Our target is a DUF4404 family protein from Pseudoalteromonas luteoviolacea.

Target sequence: MNVDQLLKDTADFLCSEFSPNAADVAEGIHKALSASKESIAELVTGRTNGKISEDDFAYELQREAKVFETELLTLQVIAKATVVKMCDAAIRFILKSVNPIS

Starting minibinder: MSEAKELKEAIKRLLEKLKEHIKAHRKVRRELRKIYFEAAAKSPDPDKVKKEYREVQDIAYAIFLKLFDVLMKPVRKLQKKLKKEKKKEKEKE

The two are predicted to dock like this:
Amino acid sequence: MNVDQLLKDTADFLCSEFSPNAADVAEGIHKALSASKESIAELVTGRTNGKISEDDFAYELQREAKVFETELLTLQVIAKATVVKMCDAAIRFILKSVNPIS
Amino acid sequence: MSEAKELKEAIKRLLEKLKEHIKAHRKVRRELRKIYFEAAAKSPDPDKVKKEYREVQDIAYAIFLKLFDVLMKPVRKLQKKLKKEKKKEKEKE
Repeated sequence: MNVDQLLKDTADFLCSEFSPNAADVAEGIHKALSASKESIAELVTGRTNGKISEDDFAYELQREAKVFETELLTLQVIAKATVVKMCDAAIRFILKSVNPIS
Repeated sequence: MSEAKELKEAIKRLLEKLKEHIKAHRKVRRELRKIYFEAAAKSPDPDKVKKEYREVQDIAYAIFLKLFDVLMKPVRKLQKKLKKEKKKEKEKE
């Protein structure tokens, strides 16, 4: 799993869903997700190797998404209700990408 | 404009320090995860260790969130001042 590509795809998905045609907001979303790179890489590796259960992966991802929420709030350009929706969408996107039903 | 520009710069400095706190919190969370996963691997009851880990992580996040909220208060106050300063510039005679 290429974590850099996963995070870029996640950011692109969030921009498409919540901030179309807003390049400065899109850059902020990419940077906020990039800040989670080390944590997400560790979690994805552990999940892929079977060292982290599906339940533990979801828990850790939810905690990381809560920190991501604070990053998005520091951008000051996204309403808090939208930030919450974006975090939920990011979690679901990453879960589907890492735990495909295959 | 110099007043509004100074407010924008102050907001930027505070947000940069908040981002440093967020980064530090991530590091602590990662270290706690390593410590507790190693402890779980050595424990006769790994599920109990993992439950305690989640309690510690939930408490650590609650403390982080409280700190973030406290530090965001001055940011929000400066944002309000910036809006008022822009209104004053628009309404001056």

Every structure and outcome here is computed by a structural model, so the effects are likely but have not been measured.

We begin in the binder's second helix, swapping phenylalanine 68 to leucine. The ring rests on the target's Thr70, Leu73 and Thr74. The mutant should bind less avidly than the baseline, our starting design. Leucine touches only Thr70, so it is probably too small to span this patch.

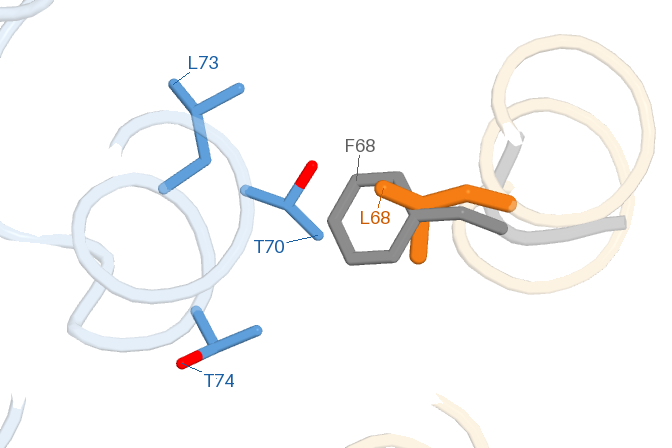
Phenylalanine 68 to leucine near the target's Thr70, Leu73 and Thr74, with the old side chain gray, the new one orange and target residues blue. Dashes in these pictures mark polar contacts in a single prediction; only those that persist from model to model count as bonds in the text.

In the first helix, we take isoleucine 22 to alanine. Isoleucine sits against the target's Thr70 and Glu71. Here the swap lowers predicted binding. Alanine only grazes Val67 and Glu71, and its lone methyl likely leaves a gap.

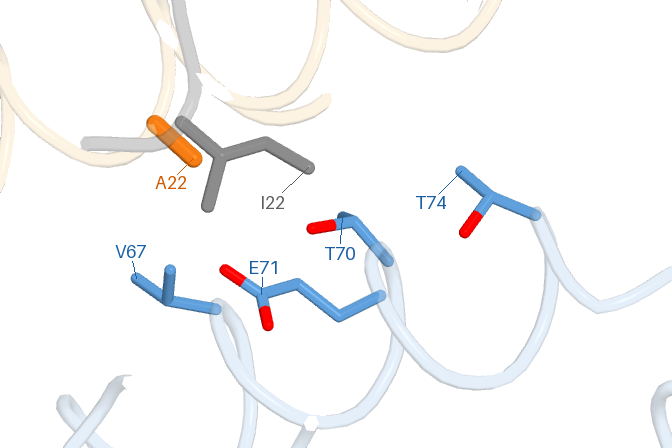
Isoleucine 22 to alanine, with the target's Val67, Thr70, Glu71 and Thr74.

Next is isoleucine 22 to valine, at the same contact with the target's Thr70 and Glu71. Once it is made, the binder is expected to grip more loosely than the baseline. Valine keeps Glu71 but misses Thr70, suggesting that even one carbon matters.

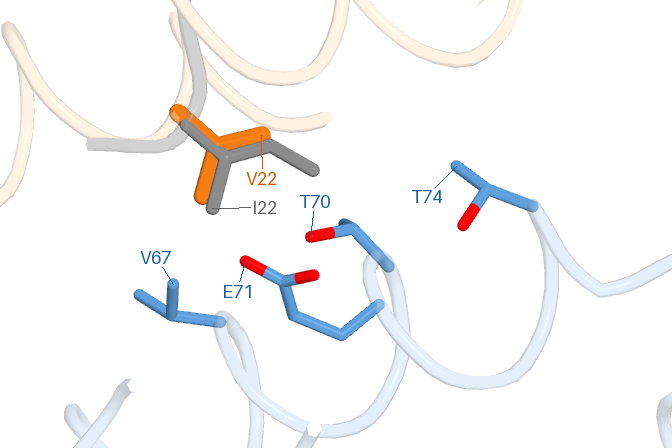
Isoleucine 22 to valine, with the target's Val67, Thr70, Glu71 and Thr74.

What about isoleucine 22 to phenylalanine, putting a ring against the target's Thr70 and Glu71? Predicted binding goes down. The ring keeps both contacts and adds Thr74, although the binder's Arg29 leaves the target's Arg63. With smaller and larger residues both losing, the site probably selects for isoleucine's shape.

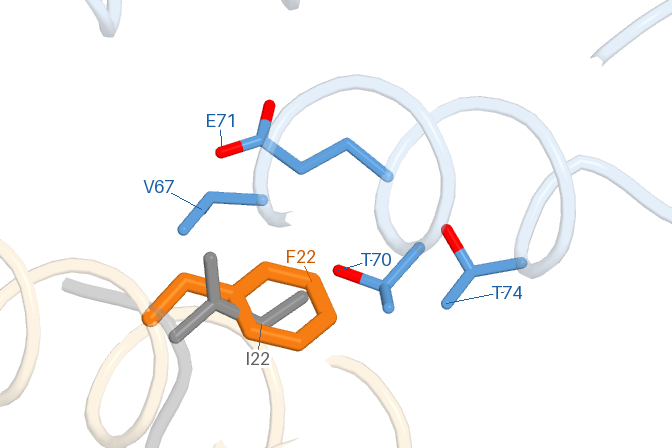
Isoleucine 22 to phenylalanine, with the target's Val67, Thr70, Glu71 and Thr74.

On the second helix, we swap arginine 54 to isoleucine. Arginine forms salt bridges with the target's Asp55 and Asp56, and meets Tyr59 through packing and a backbone hydrogen bond. This mutant should bind less avidly than the baseline. Only the Tyr59 packing survives, and the likely cost is leaving two acids without this positive partner.

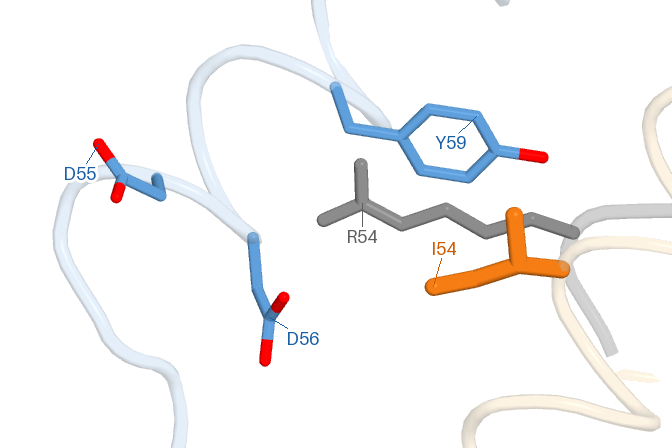
Arginine 54 to isoleucine, with the target's Asp55, Asp56 and Tyr59.

Now we take arginine 26 to leucine, in the first helix. This arginine lies against the target's Ala35, Ser36 and Val67, hydrogen-bonds to Ser36, and pairs with Glu64 and Glu71. The swap lowers modelled binding. Leucine still covers Ala35 and Val67, but the polar links vanish, so nonpolar packing alone seems insufficient.

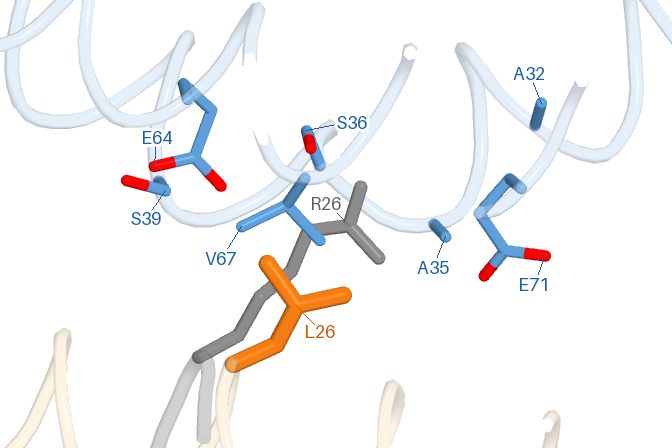
Arginine 26 to leucine, with target residues including Ala35, Ser36, Glu64, Val67 and Glu71.

The next step, arginine 26 to tyrosine, again replaces the partner of the target's Ser36, Glu64 and Glu71. We expect a looser grip than the baseline's. Tyrosine hydrogen-bonds to Ser36 and Glu64 and nestles against Ser36 and Val67. Its neutral hydroxyl apparently cannot stand in for a charge shared between two glutamates.

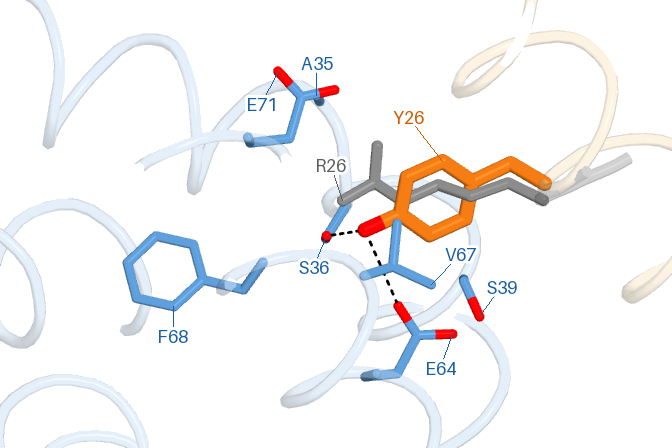
Arginine 26 to tyrosine, with target residues including Ser36, Glu64, Val67 and Glu71.

Earlier in that helix, we swap lysine 19 to alanine. Lysine leans on the target's Thr74. What happens to predicted binding? It falls. Alanine makes no lasting contact, and among other shifts the binder's Phe68 also loses Thr74. A long side chain may help keep this end of the interface seated.

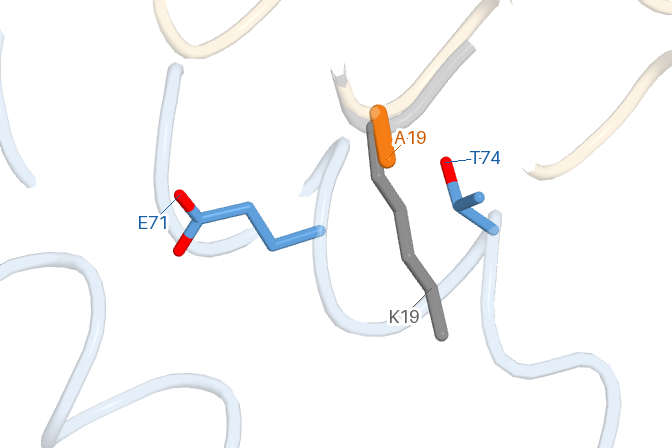
Lysine 19 to alanine, with the target's Glu71 and Thr74.

Arginine 26 to glutamate reverses the charge that bridges the target's Glu64 and Glu71. The mutant should bind less avidly than the baseline. The new acid lies close to Glu64, where repulsion probably compounds the lost bridges. The binder's Arg33 picks up Glu64, evidently without making up the difference.

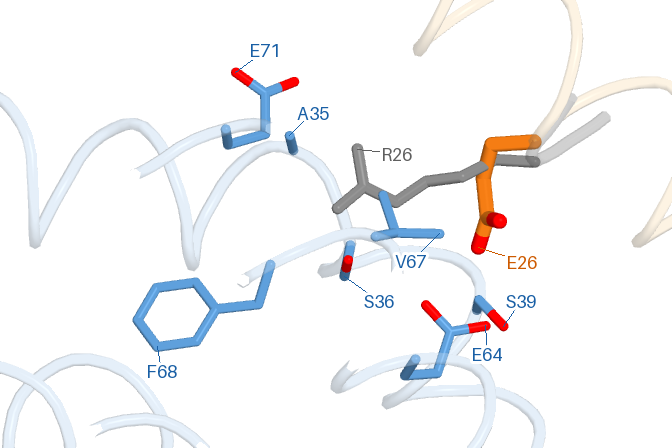
Arginine 26 to glutamate, with target residues including Ser36, Glu64, Val67 and Glu71.

We return to the binder residue leaning on the target's Thr74, with lysine 19 to arginine. Here the swap keeps predicted binding about steady. Arginine retains the packing and hydrogen-bonds to both the side chain and backbone of Thr74. Reach may matter more than these extra bonds, which compete with water. We keep lysine.

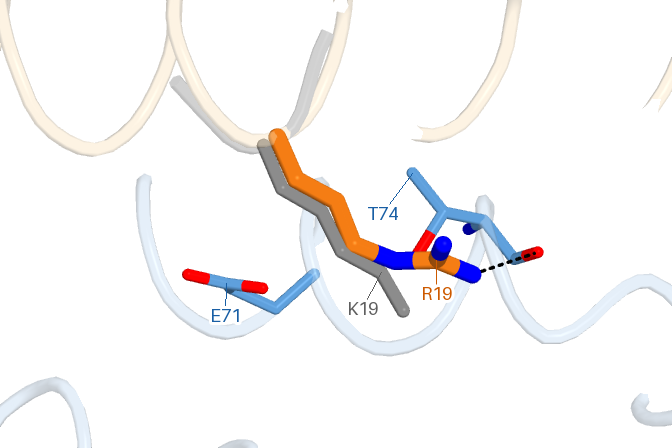
Lysine 19 to arginine, with the target's Glu71 and Thr74.

In the second helix, we try glutamine 57 to isoleucine. Glutamine just brushes the target's Tyr59. With this swap, the binder is predicted to hold on more loosely than the baseline. Yet isoleucine settles against Tyr59 and Arg63, and the binder's Phe37 and Tyr61 gain contacts too. The contacts don't explain this loss.

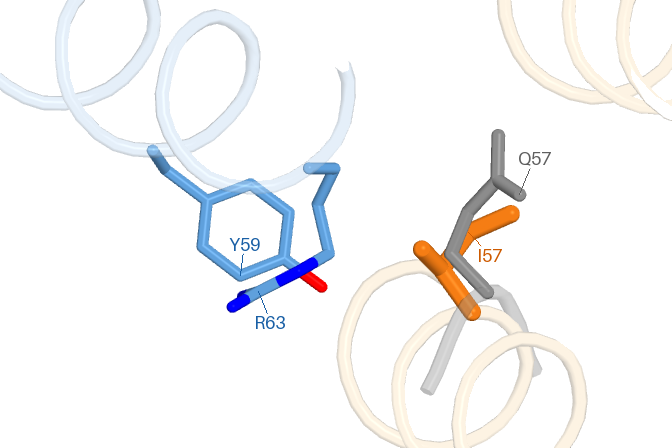
Glutamine 57 to isoleucine, with the target's Tyr59 and Arg63.

Then comes phenylalanine 68 to methionine, replacing the ring over the target's Thr70, Leu73 and Thr74. Computed binding goes down. Like leucine, methionine reaches only Thr70. A flexible chain seems a poor substitute for a broad, flat ring.

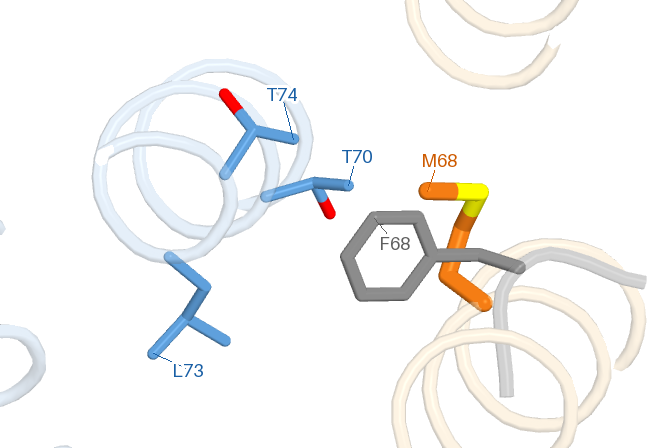
Phenylalanine 68 to methionine, with the target's Thr70, Leu73 and Thr74.

Arginine 26 to alanine trims the side chain that reaches the target's Ala35, Ser36, Glu64, Val67 and Glu71. This mutant should bind less avidly than the baseline. Alanine holds none of them steadily. Together, the swaps at this position suggest a need for both length and positive charge.

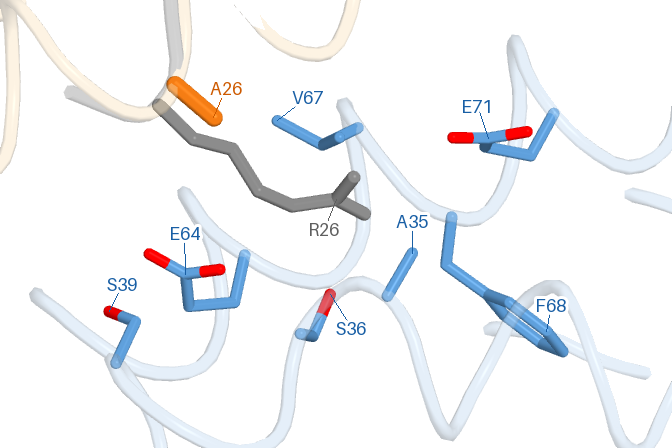
Arginine 26 to alanine, with target residues including Ala35, Ser36, Glu64, Val67 and Glu71.

On the second helix, we swap phenylalanine 64 to tyrosine. The ring lies on the target's Thr70. Here the swap raises predicted binding. Tyrosine preserves the packing and adds a hydrogen bond to Thr70, the likely source of the gain, even though the binder's Ile22 loses touch with that threonine. Tyr64 joins the baseline.

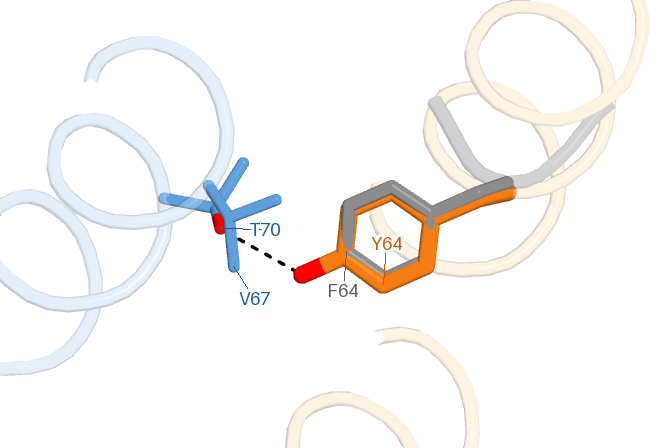
Phenylalanine 64 to tyrosine, with the target's Val67 and Thr70.

From there we take arginine 29 to glutamine, in the first helix. Arginine presses against the target's Arg63 and forms a salt bridge with Glu64. Once this is made, the binder should grip more tightly than the baseline. Glutamine stays against Arg63 and hydrogen-bonds to Glu64, plausibly satisfying the acid without crowding two positive charges together. We carry Gln29 forward alongside Tyr64.

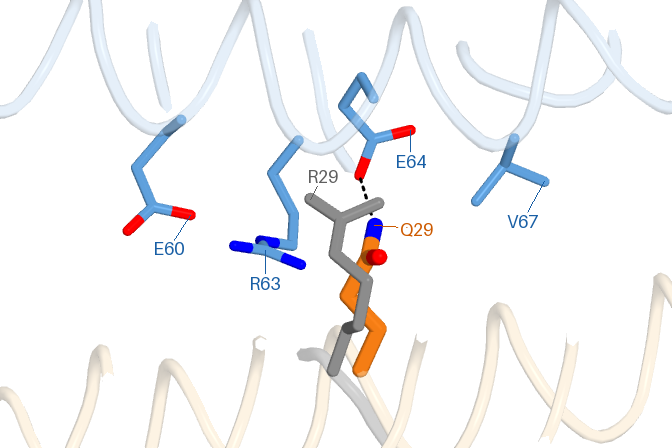
Arginine 29 to glutamine, with the target's Glu60, Arg63, Glu64 and Val67.

Far along the second helix, we swap arginine 76 to leucine. This arginine has no stable contact with the target. Predicted binding stays roughly put. Leucine makes none either, though the binder's Met72 now meets the target's Gln76. The position probably lies outside the interface, and we keep arginine.

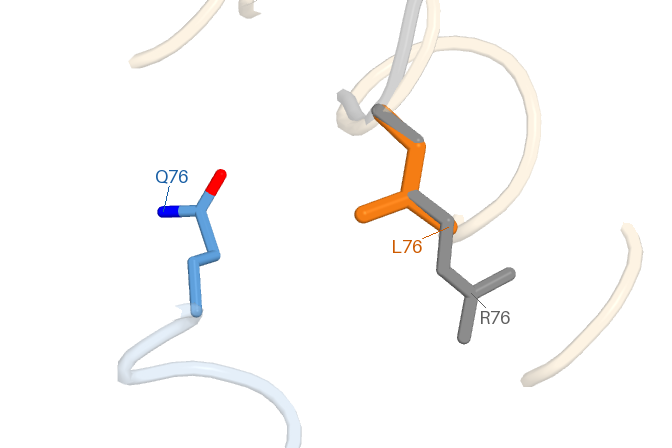
Arginine 76 to leucine in the binder, with the target's Gln76.

Next is arginine 54 to phenylalanine. In this baseline, arginine bridges the target's Asp55 and Asp56 and rests on Tyr59. The mutant should bind less avidly than the baseline. The ring lies against Asp56, Tyr59 and Glu60, but both bridges go, and the binder's Gln29 loses its contacts. As with isoleucine, packing seems unable to replace charge in this acidic patch.

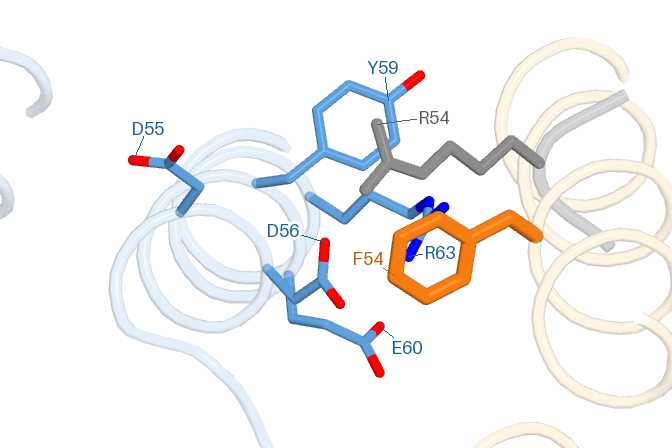
Arginine 54 to phenylalanine, with the target's Asp55, Asp56, Tyr59, Glu60 and Arg63.

In the first helix, we take lysine 34 to arginine. Lysine forms a salt bridge with the target's Glu42. The swap leaves modelled binding about level. Arginine makes the same bridge, so either positive group appears to serve, and lysine stays.

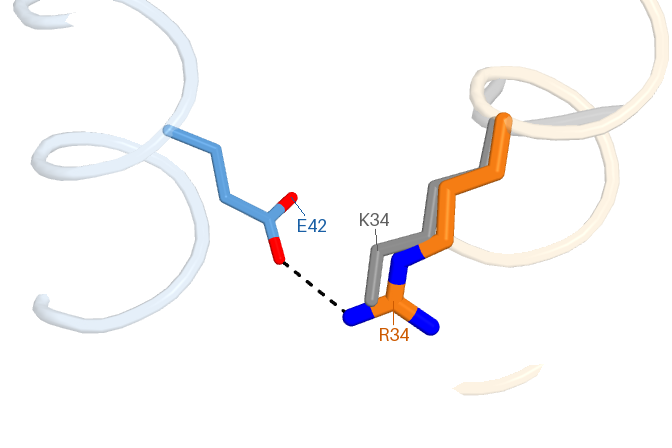
Lysine 34 to arginine, with the target's Glu42.

Toward the end of the second helix, we swap glutamine 79 to asparagine. Glutamine touches Gln76, in a loop of the target. We expect the binder to grip about as tightly as the baseline. The shorter amide trades packing for a hydrogen bond to Gln76, apparently an even exchange. We keep glutamine.

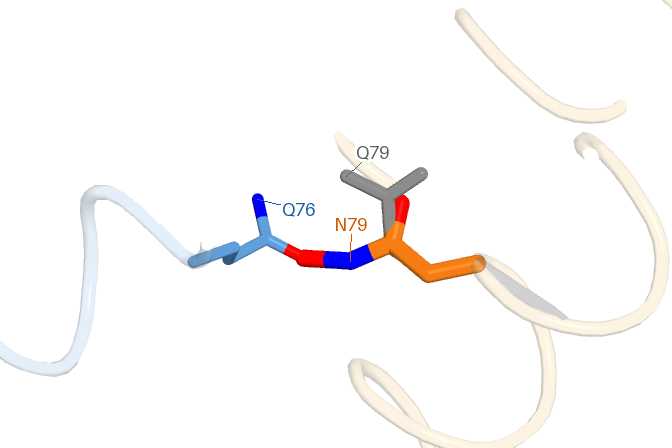
Glutamine 79 to asparagine, with the target's Gln76.

The best design overall thus carries two swaps, phenylalanine 64 to tyrosine and arginine 29 to glutamine. Its interface is modelled with confidence, and it is predicted to bind far better than the start.

Final sequence: MSEAKELKEAIKRLLEKLKEHIKAHRKVQRELRKIYFEAAAKSPDPDKVKKEYREVQDIAYAIYLKLFDVLMKPVRKLQKKLKKEKKKEKEKE

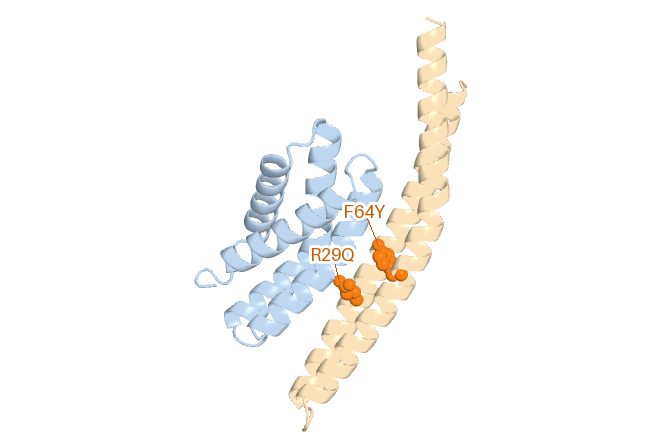
The whole final complex, with the target pale blue, the binder pale orange and the side chains that differ from the start as orange spheres.

So what does this target want? The predictions favor positive charge facing its acids: the binder's Arg26 between the target's Glu64 and Glu71, and the binder's Arg54 against Asp55 and Asp56. Lysine or arginine at binder position 34 suits the target's Glu42. The binder's Arg30, Arg33 and Lys50 also pair with acids, though we never vary them. Beside the target's Arg63, however, neutral glutamine is favored over arginine at position 29.

Around the target's Thr70, Leu73 and Thr74, the predictions favor fitted shapes in the binder: isoleucine at 22, phenylalanine at 68, tyrosine at 64 to pack and hydrogen-bond together, and a long lysine or arginine at 19. Binder positions 76 and 79 tolerate the swaps tried. The predictions argue against removing the charge at 26 or 54, resizing 22, shortening 19, giving up the ring at 68, or putting isoleucine at 57. Extra contacts alone are no promise of tighter predicted binding.